# Stepwise changes to a nanobody designed against ProQ

The target is the RNA chaperone ProQ.

Target sequence: MENSEKLKNSKEVIAYLAERFPACFIANGEAKPLKIGIFQDLAERMAEDPKVSKTLLRTALRQYTSSWRYLHGLKAGMSRVDLDGNPCGELTQEHIDHAKQALKDSKEKVFGPRKEKPAGKKPRPRVKKVDPAKLAVEQNVKVLLGKSPVPATIKEVTRDDVQVELKTGMSVRVKFDHIVL

Starting nanobody, numbered sequentially along the chain: QVQLVESGGGLVQPGGSLRLSCVASGFSDYFRYDIMMGWFRQAPGKEREGLSLIMGPSNGLTSYSDSVKGRFTISRDNAKNTVYLQMNSLKPEDTAVYYCVAAEGNANHPRRYWGQGTQVTVSS

The predicted pose of the binder on its target:
Amino acid sequence: MENSEKLKNSKEVIAYLAERFPACFIANGEAKPLKIGIFQDLAERMAEDPKVSKTLLRTALRQYTSSWRYLHGLKAGMSRVDLDGNPCGELTQEHIDHAKQALKDSKEKVFGPRKEKPAGKKPRPRVKKVDPAKLAVEQNVKVLLGKSPVPATIKEVTRDDVQVELKTGMSVRVKFDHIVL
Amino acid sequence: QVQLVESGGGLVQPGGSLRLSCVASGFSDYFRYDIMMGWFRQAPGKEREGLSLIMGPSNGLTSYSDSVKGRFTISRDNAKNTVYLQMNSLKPEDTAVYYCVAAEGNANHPRRYWGQGTQVTVSS
């Protein structure tokens, strides 16, 4: 008798992957860097598993590898692991640096820039700068898209820019120096 | 429903210490350590200021603002789903409402939750 029950979300799938492949997916503690292309290995090894689909696996893998735990765990001298925990390639400095930057950017999304570093002398058009920490999702602001600011609602604040929705319904991504409070 | 409940605030003399606690509940999978937690404060007439954060395992990454570095220590008890802020060498300038914040999701698209705040008053 088959009591198959498809898992419902990425966190359940990640927990299941840690049970099935404990040398690869770490349930508690720092994560190990994964083999480049490990999704194909997962899809093949789990092709007959009724608890998962390719879509669930892809989504779960994306969530695992973009998690703060995974990014924090990427350190110099580590090898990537395959599903069985075998070393299968070195973690390059470029990948470590990318992970460190992604982690830093994510911290800023949660807490906003602590302080905007004074820019060195840079030739660029000046507009009044808005402190990104003052911006919040669903905040009503104005956006400088032409000669005068137009009303908009903030939909997302990232490290580098802001997505806003104009009263026309159009969604626009703009730099912080285009926001007028 | 995600809830963050702060405690440990109060009145303390300059130079004193307090330990704030924040208990998190309603997160669907806390033992995966995909939750970033931290502390903000808001003094009267000032904007909310980020103080400290912690992510990852219990020995994971921490960071501090310059205004509290060396005096405040953030820590986490995963078994209790609780984050702490140990505040030492308190100054009148530390008088504020202190808020716990948590973020879930992933590094690209965090969803934030806020506690109700706990008052800390540093006065003679």

Every structure and binding outcome here is computed rather than measured.

## 1. D29E+A107V

The modeled complex suggests that D29E+A107V does not change binding relative to the starting design, which remains the template for further swaps. In CDR3, Val107 keeps alanine's backbone hydrogen bond with target Ser66 but trades one to Ser106 for packing against target Leu71, Ala102 and Ser106. The pose shifts, and gains may offset losses. Neither acid at binder position 29 holds a contact.

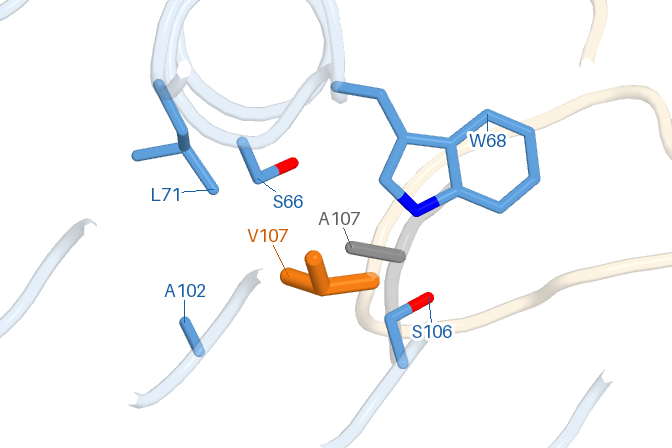
A107V beside target Ser66, Leu71, Ala102 and Ser106, with the old side chain gray, the new one orange and target residues blue. Dashes in these pictures mark polar contacts in a single prediction; a bond that most other predictions lack is treated as absent in the text.

## 2. M55L+P110F

For M55L+P110F, the prediction is that binding improves, and this variant becomes the template. In CDR2, Leu55 keeps methionine's contact with target Trp68 but gives up Leu103 and Lys107. In CDR3, Phe110 meets target Trp68, Lys109 and Val110, as proline did. The binder shifts, losing hydrogen bonds to target Ser106 and Lys109, while its Ala103 reaches Trp68. An aromatic ring may cover this largely nonpolar patch better, though neither swap is tested alone.

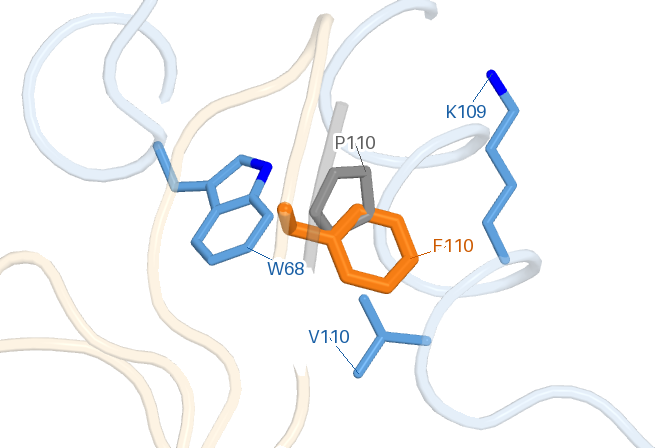
P110F with target Trp68, Lys109 and Val110.

## 3. N108H+F110W

When N108H+F110W is introduced, predicted binding is essentially unchanged, so the template stays. Trp110 lies against the same target residues as phenylalanine, and His108 only grazes target Ser66, like asparagine. The larger rings appear to find nothing extra to grip.

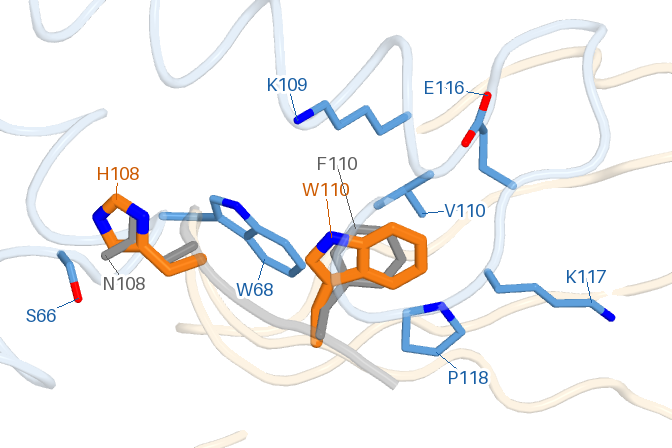
F110W and N108H with target Ser66, Trp68, Lys109 and Val110.

## 4. G38W+G105F

The computed call for G38W+G105F is that binding is sharply down, and both swaps are dropped. In the template, Gly38 of CDR1 has no lasting target contact, and Gly105 of CDR3 just brushes target Trp68. The variant cannot be placed reliably, so its contacts are unknown. Replacing either glycine with a bulky ring could crowd the fold or the interface.

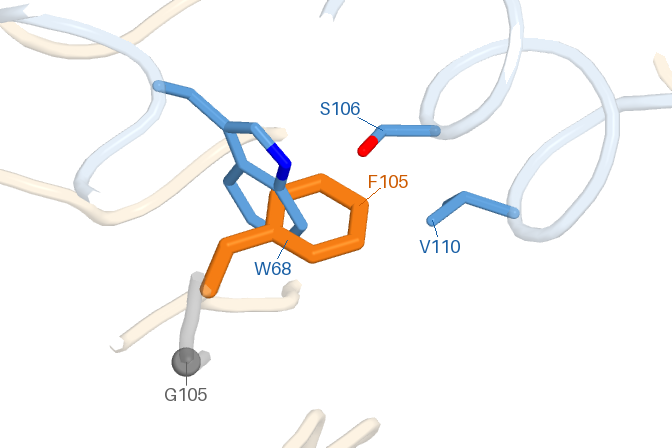
G105F laid onto the template's pose, with target Trp68, Ser106 and Val110.

## 5. N106Y

The N106Y variant is expected to bind about the same and is not kept. In CDR3, Asn106 rests against target Ser66, whereas tyrosine reaches Gln63 and Ser67. Binder Met36 also loses target Val110. Trading one set of polar neighbors for another seems to bring no net benefit.

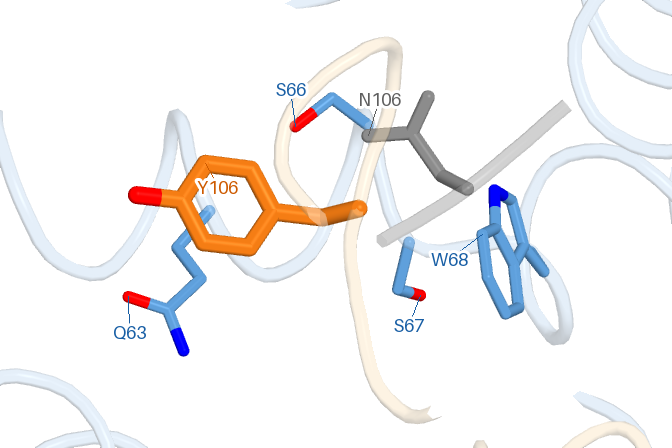
N106Y with target Gln63, Ser66, Ser67 and Trp68.

## 6. R112E

The modeled complex suggests that R112E loosens binding, so the template keeps its arginine. This CDR3 residue lies against target Val110 and hydrogen-bonds to its backbone. Glutamate instead forms a salt bridge with target Arg114, and the pose shifts. It cannot donate a hydrogen bond to a backbone carbonyl, and the new charge pair apparently fails to repay that loss.

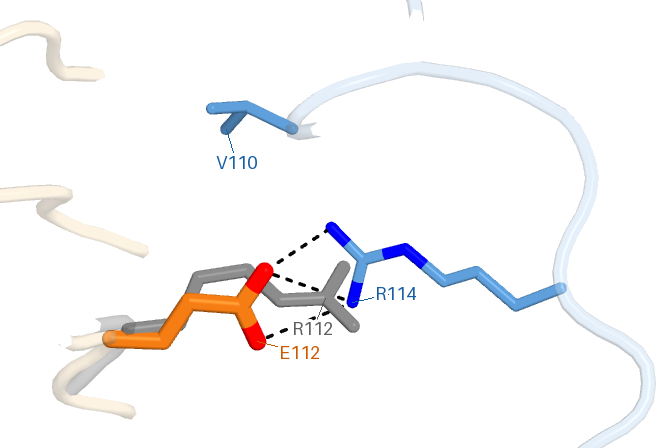
R112E with target Val110 and Arg114, the old binder laid onto the new pose.

## 7. N59G+L61D

With N59G+L61D, predicted binding improves, and both CDR2 swaps enter the template. Leu61 touches target His72, Leu103 and Lys107. Aspartate gives up Leu103 but hydrogen-bonds to His72 and forms a salt bridge with Lys107, a natural match for a carboxylate. Nearby, binder Leu55 moves from target Trp68 to His72.

Position 59 has no stable contact before or after. Asp61 is the more visible explanation, but glycine could help by letting the loop bend differently.

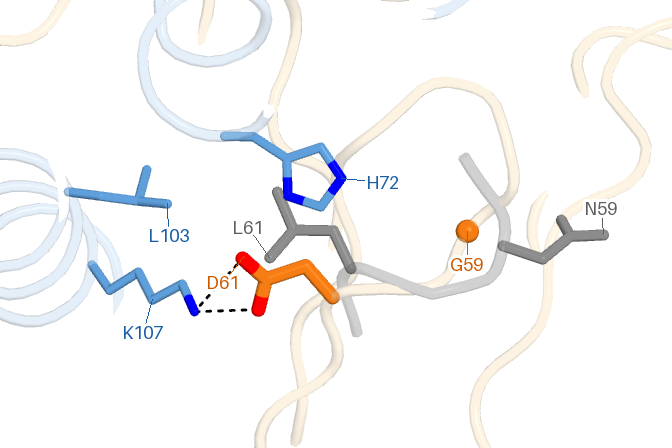
L61D and N59G with target His72, Leu103 and Lys107.

## 8. L55M+N108L

Introducing L55M+N108L leaves modeled binding essentially unchanged, and the template stands. Where Leu55 meets only target His72, methionine adds Trp68, Leu103 and Lys107. Leu108 also sits more closely against target Ser66 than asparagine does. The added contacts bring no evident gain, perhaps partly because a flexible methionine is costly to immobilize.

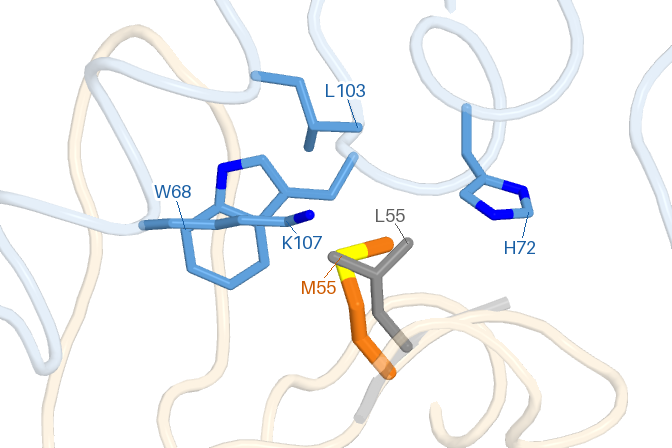
L55M with target Trp68, His72, Leu103 and Lys107.

## 9. M36F+G105V

The prediction for M36F+G105V is that binding is far down, and the pair is discarded. In CDR1, Phe36 keeps methionine's contacts with target Trp68, Lys107 and Val110 and adds Ser106. Val105 presses against Trp68 and Ser106 and makes a backbone hydrogen bond to Trp68, which glycine only skims.

However, the pose shifts: binder Tyr30 loses target Ala18 and Ala27, and binder Pro57 loses target Glu30. Extra bulk around Trp68 may pry other regions apart, though either swap could be responsible.

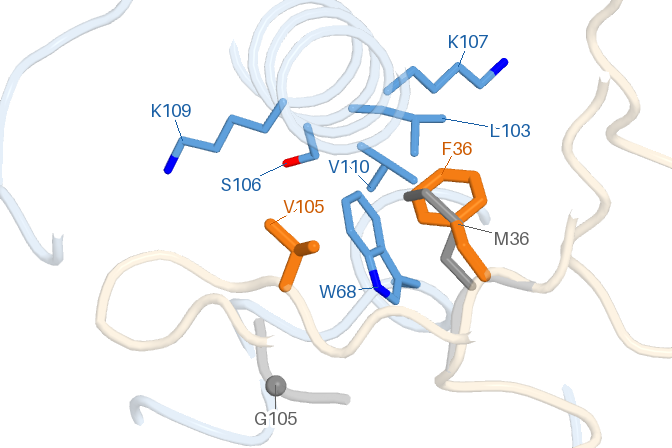
M36F and G105V with target Trp68, Ser106, Lys107 and Val110.

## 10. Y30M

The Y30M variant is predicted to bind about as well as the template, which is retained. In CDR1, Tyr30 touches target Ile14, Ala18 and Ala27 and hydrogen-bonds to Arg69. Methionine meets only Ala15 and Ala27, while binder Ser63 gains a hydrogen bond to target Lys107. The tyrosine's interactions look replaceable.

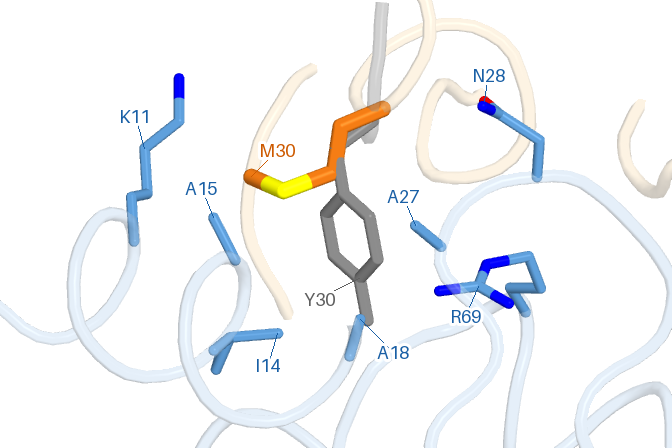
Y30M with target Ile14, Ala15, Ala18, Ala27 and Arg69.

## 11. A103G+N106F

The modeled complex suggests that A103G+N106F greatly loosens binding, and neither CDR3 swap is kept. Ala103 nestles against target Trp68 and Val110, whereas glycine scarcely reaches Trp68. Phe106 contacts target Gln63 in place of Ser66.

Since the similar N106Y is tolerated, suspicion falls on A103G, which removes a methyl group from a nonpolar patch and makes the backbone more flexible. That remains an inference, because the swaps come together.

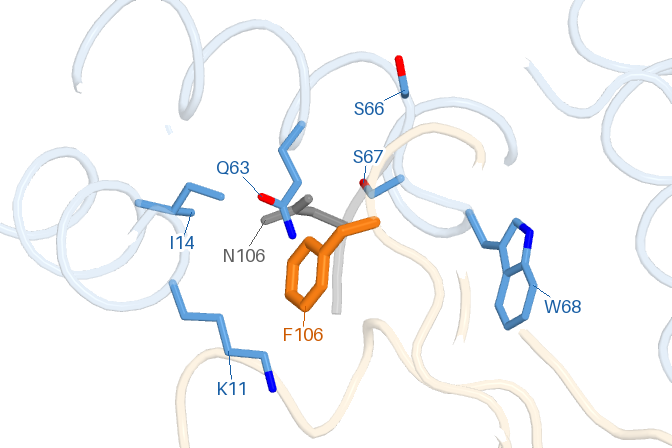
N106F with target Gln63, Ser66, Ser67 and Trp68.

## 12. Y30V+P57G

For Y30V+P57G, computed binding holds, and the template is unchanged. Val30 loses the tyrosine's contacts, and Gly57 in CDR2 loses those that proline makes with target Gly29, Glu30 and Arg69. Gains elsewhere may compensate: binder Leu55 reaches target Leu103, and binder Ser63 hydrogen-bonds to target Lys107.

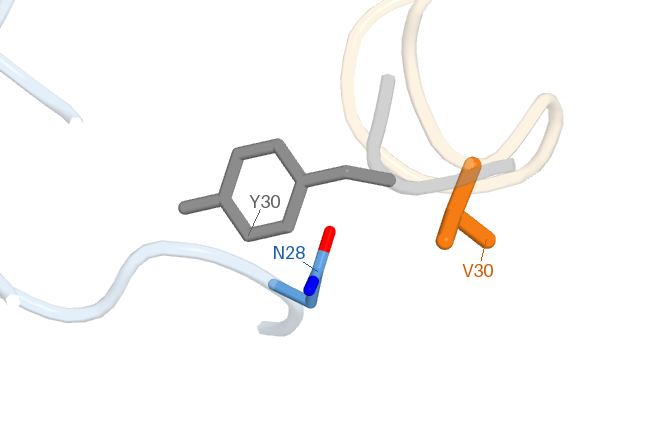
Y30V with target Asn28, the old binder laid onto the new pose.

## 13. P57V

When P57V is introduced, predicted binding is improved, making this variant the template. Valine keeps proline's contacts with target Glu30 and Arg69 and exchanges Gly29 for His72. Its neighbor Ser58 gains a backbone hydrogen bond to Glu30, while binder Tyr33 and Leu55 reach target Gly29 and Leu103, respectively. Valine may relieve proline's backbone constraint while supplying nonpolar surface that glycine lacks.

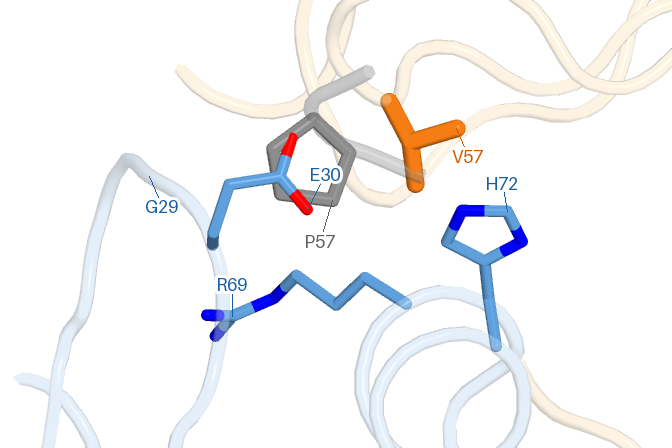
P57V with target Gly29, Glu30, Arg69 and His72.

## 14. Y30V+H109R

The computed call for Y30V+H109R is that binding is flat, so neither swap is adopted. Tyr30 now touches only target Lys11, and valine meets Ala27 instead. In CDR3, neither histidine nor arginine at 109 engages the target steadily, which may explain why the added charge matters little.

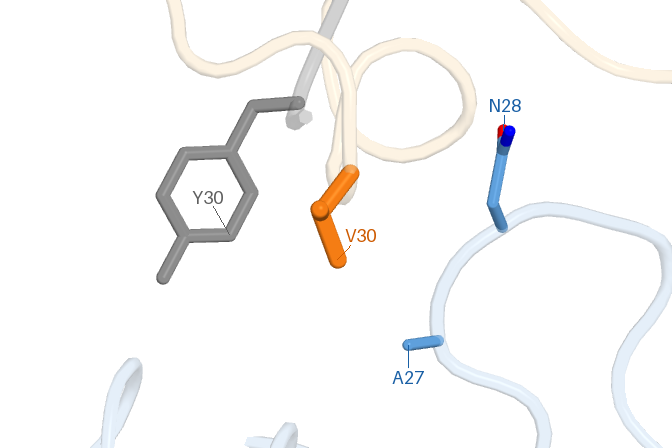
Y30V with target Ala27 and Asn28, the old binder laid onto the new pose.

## 15. S58N+R111Y

The S58N+R111Y variant is expected to bind about the same, and the template stays. Asn58 loses serine's packing against target Glu30 but keeps the backbone hydrogen bond, which plausibly needs no particular side chain. Binder position 111 holds no contact either way. A hydrogen bond to target Ser66 passes from binder Asn106 to Asn108, seemingly an even exchange.

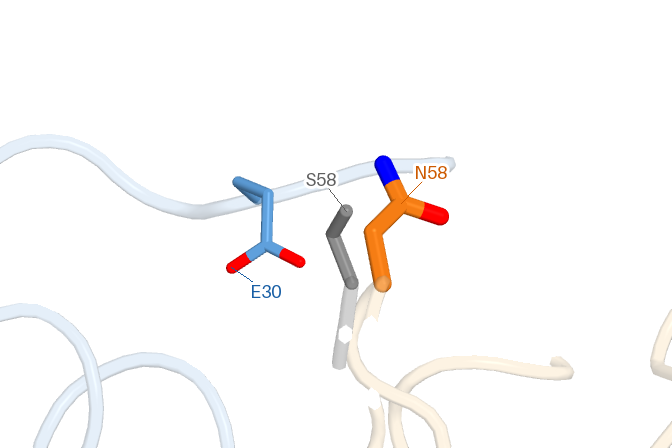
S58N with target Glu30, the old binder laid onto the new pose.

## What ProQ wants from a binder

The best design is variant 13, which carries M55L+P57V+N59G+L61D+P110F. It is predicted to bind far better than the start, and its interface is modeled with confidence.

Final sequence: QVQLVESGGGLVQPGGSLRLSCVASGFSDYFRYDIMMGWFRQAPGKEREGLSLILGVSGGDTSYSDSVKGRFTISRDNAKNTVYLQMNSLKPEDTAVYYCVAAEGNANHFRRYWGQGTQVTVSS

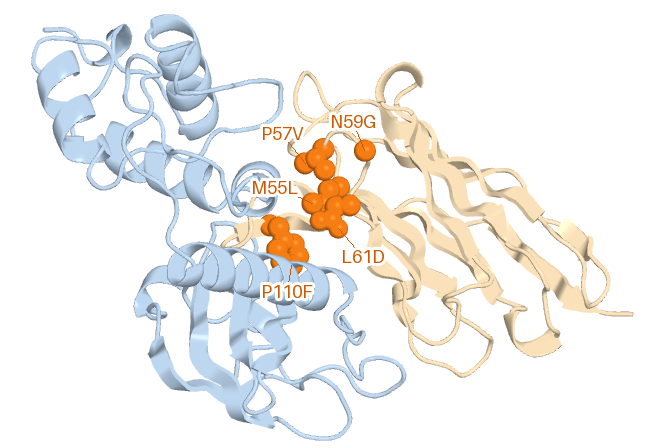
The final complex, with the target pale blue, the binder pale orange and side chains that differ from the start as orange spheres.

The predictions favor closely fitted nonpolar cover over target Trp68 and Val110, supplied by binder Met36, a small Ala103 and an aromatic Phe110. Binder Phe40 and Leu53 extend that cover to target Phe111, though neither is varied.

In CDR2, they favor valine at 57 against target Glu30, Arg69 and His72, leucine or methionine at 55, and an aspartate at 61 facing target His72 and Lys107, tested only alongside Gly59. In CDR3, they favor keeping Arg112 as a hydrogen-bond donor to the target backbone. Salt bridges from binder Asp34 to target Arg69 and from binder Glu104 to target Lys11 are present but untested.

Binder positions 30, 106 and 108 accept different side chains with little predicted effect. The changes to avoid, according to the models, are glutamate at 112, added bulk at 105 together with 36 or 38, and glycine at 103 paired with phenylalanine at 106. Overall, the predictions favor matching side-chain size and polarity to the local surface over simply adding contacts.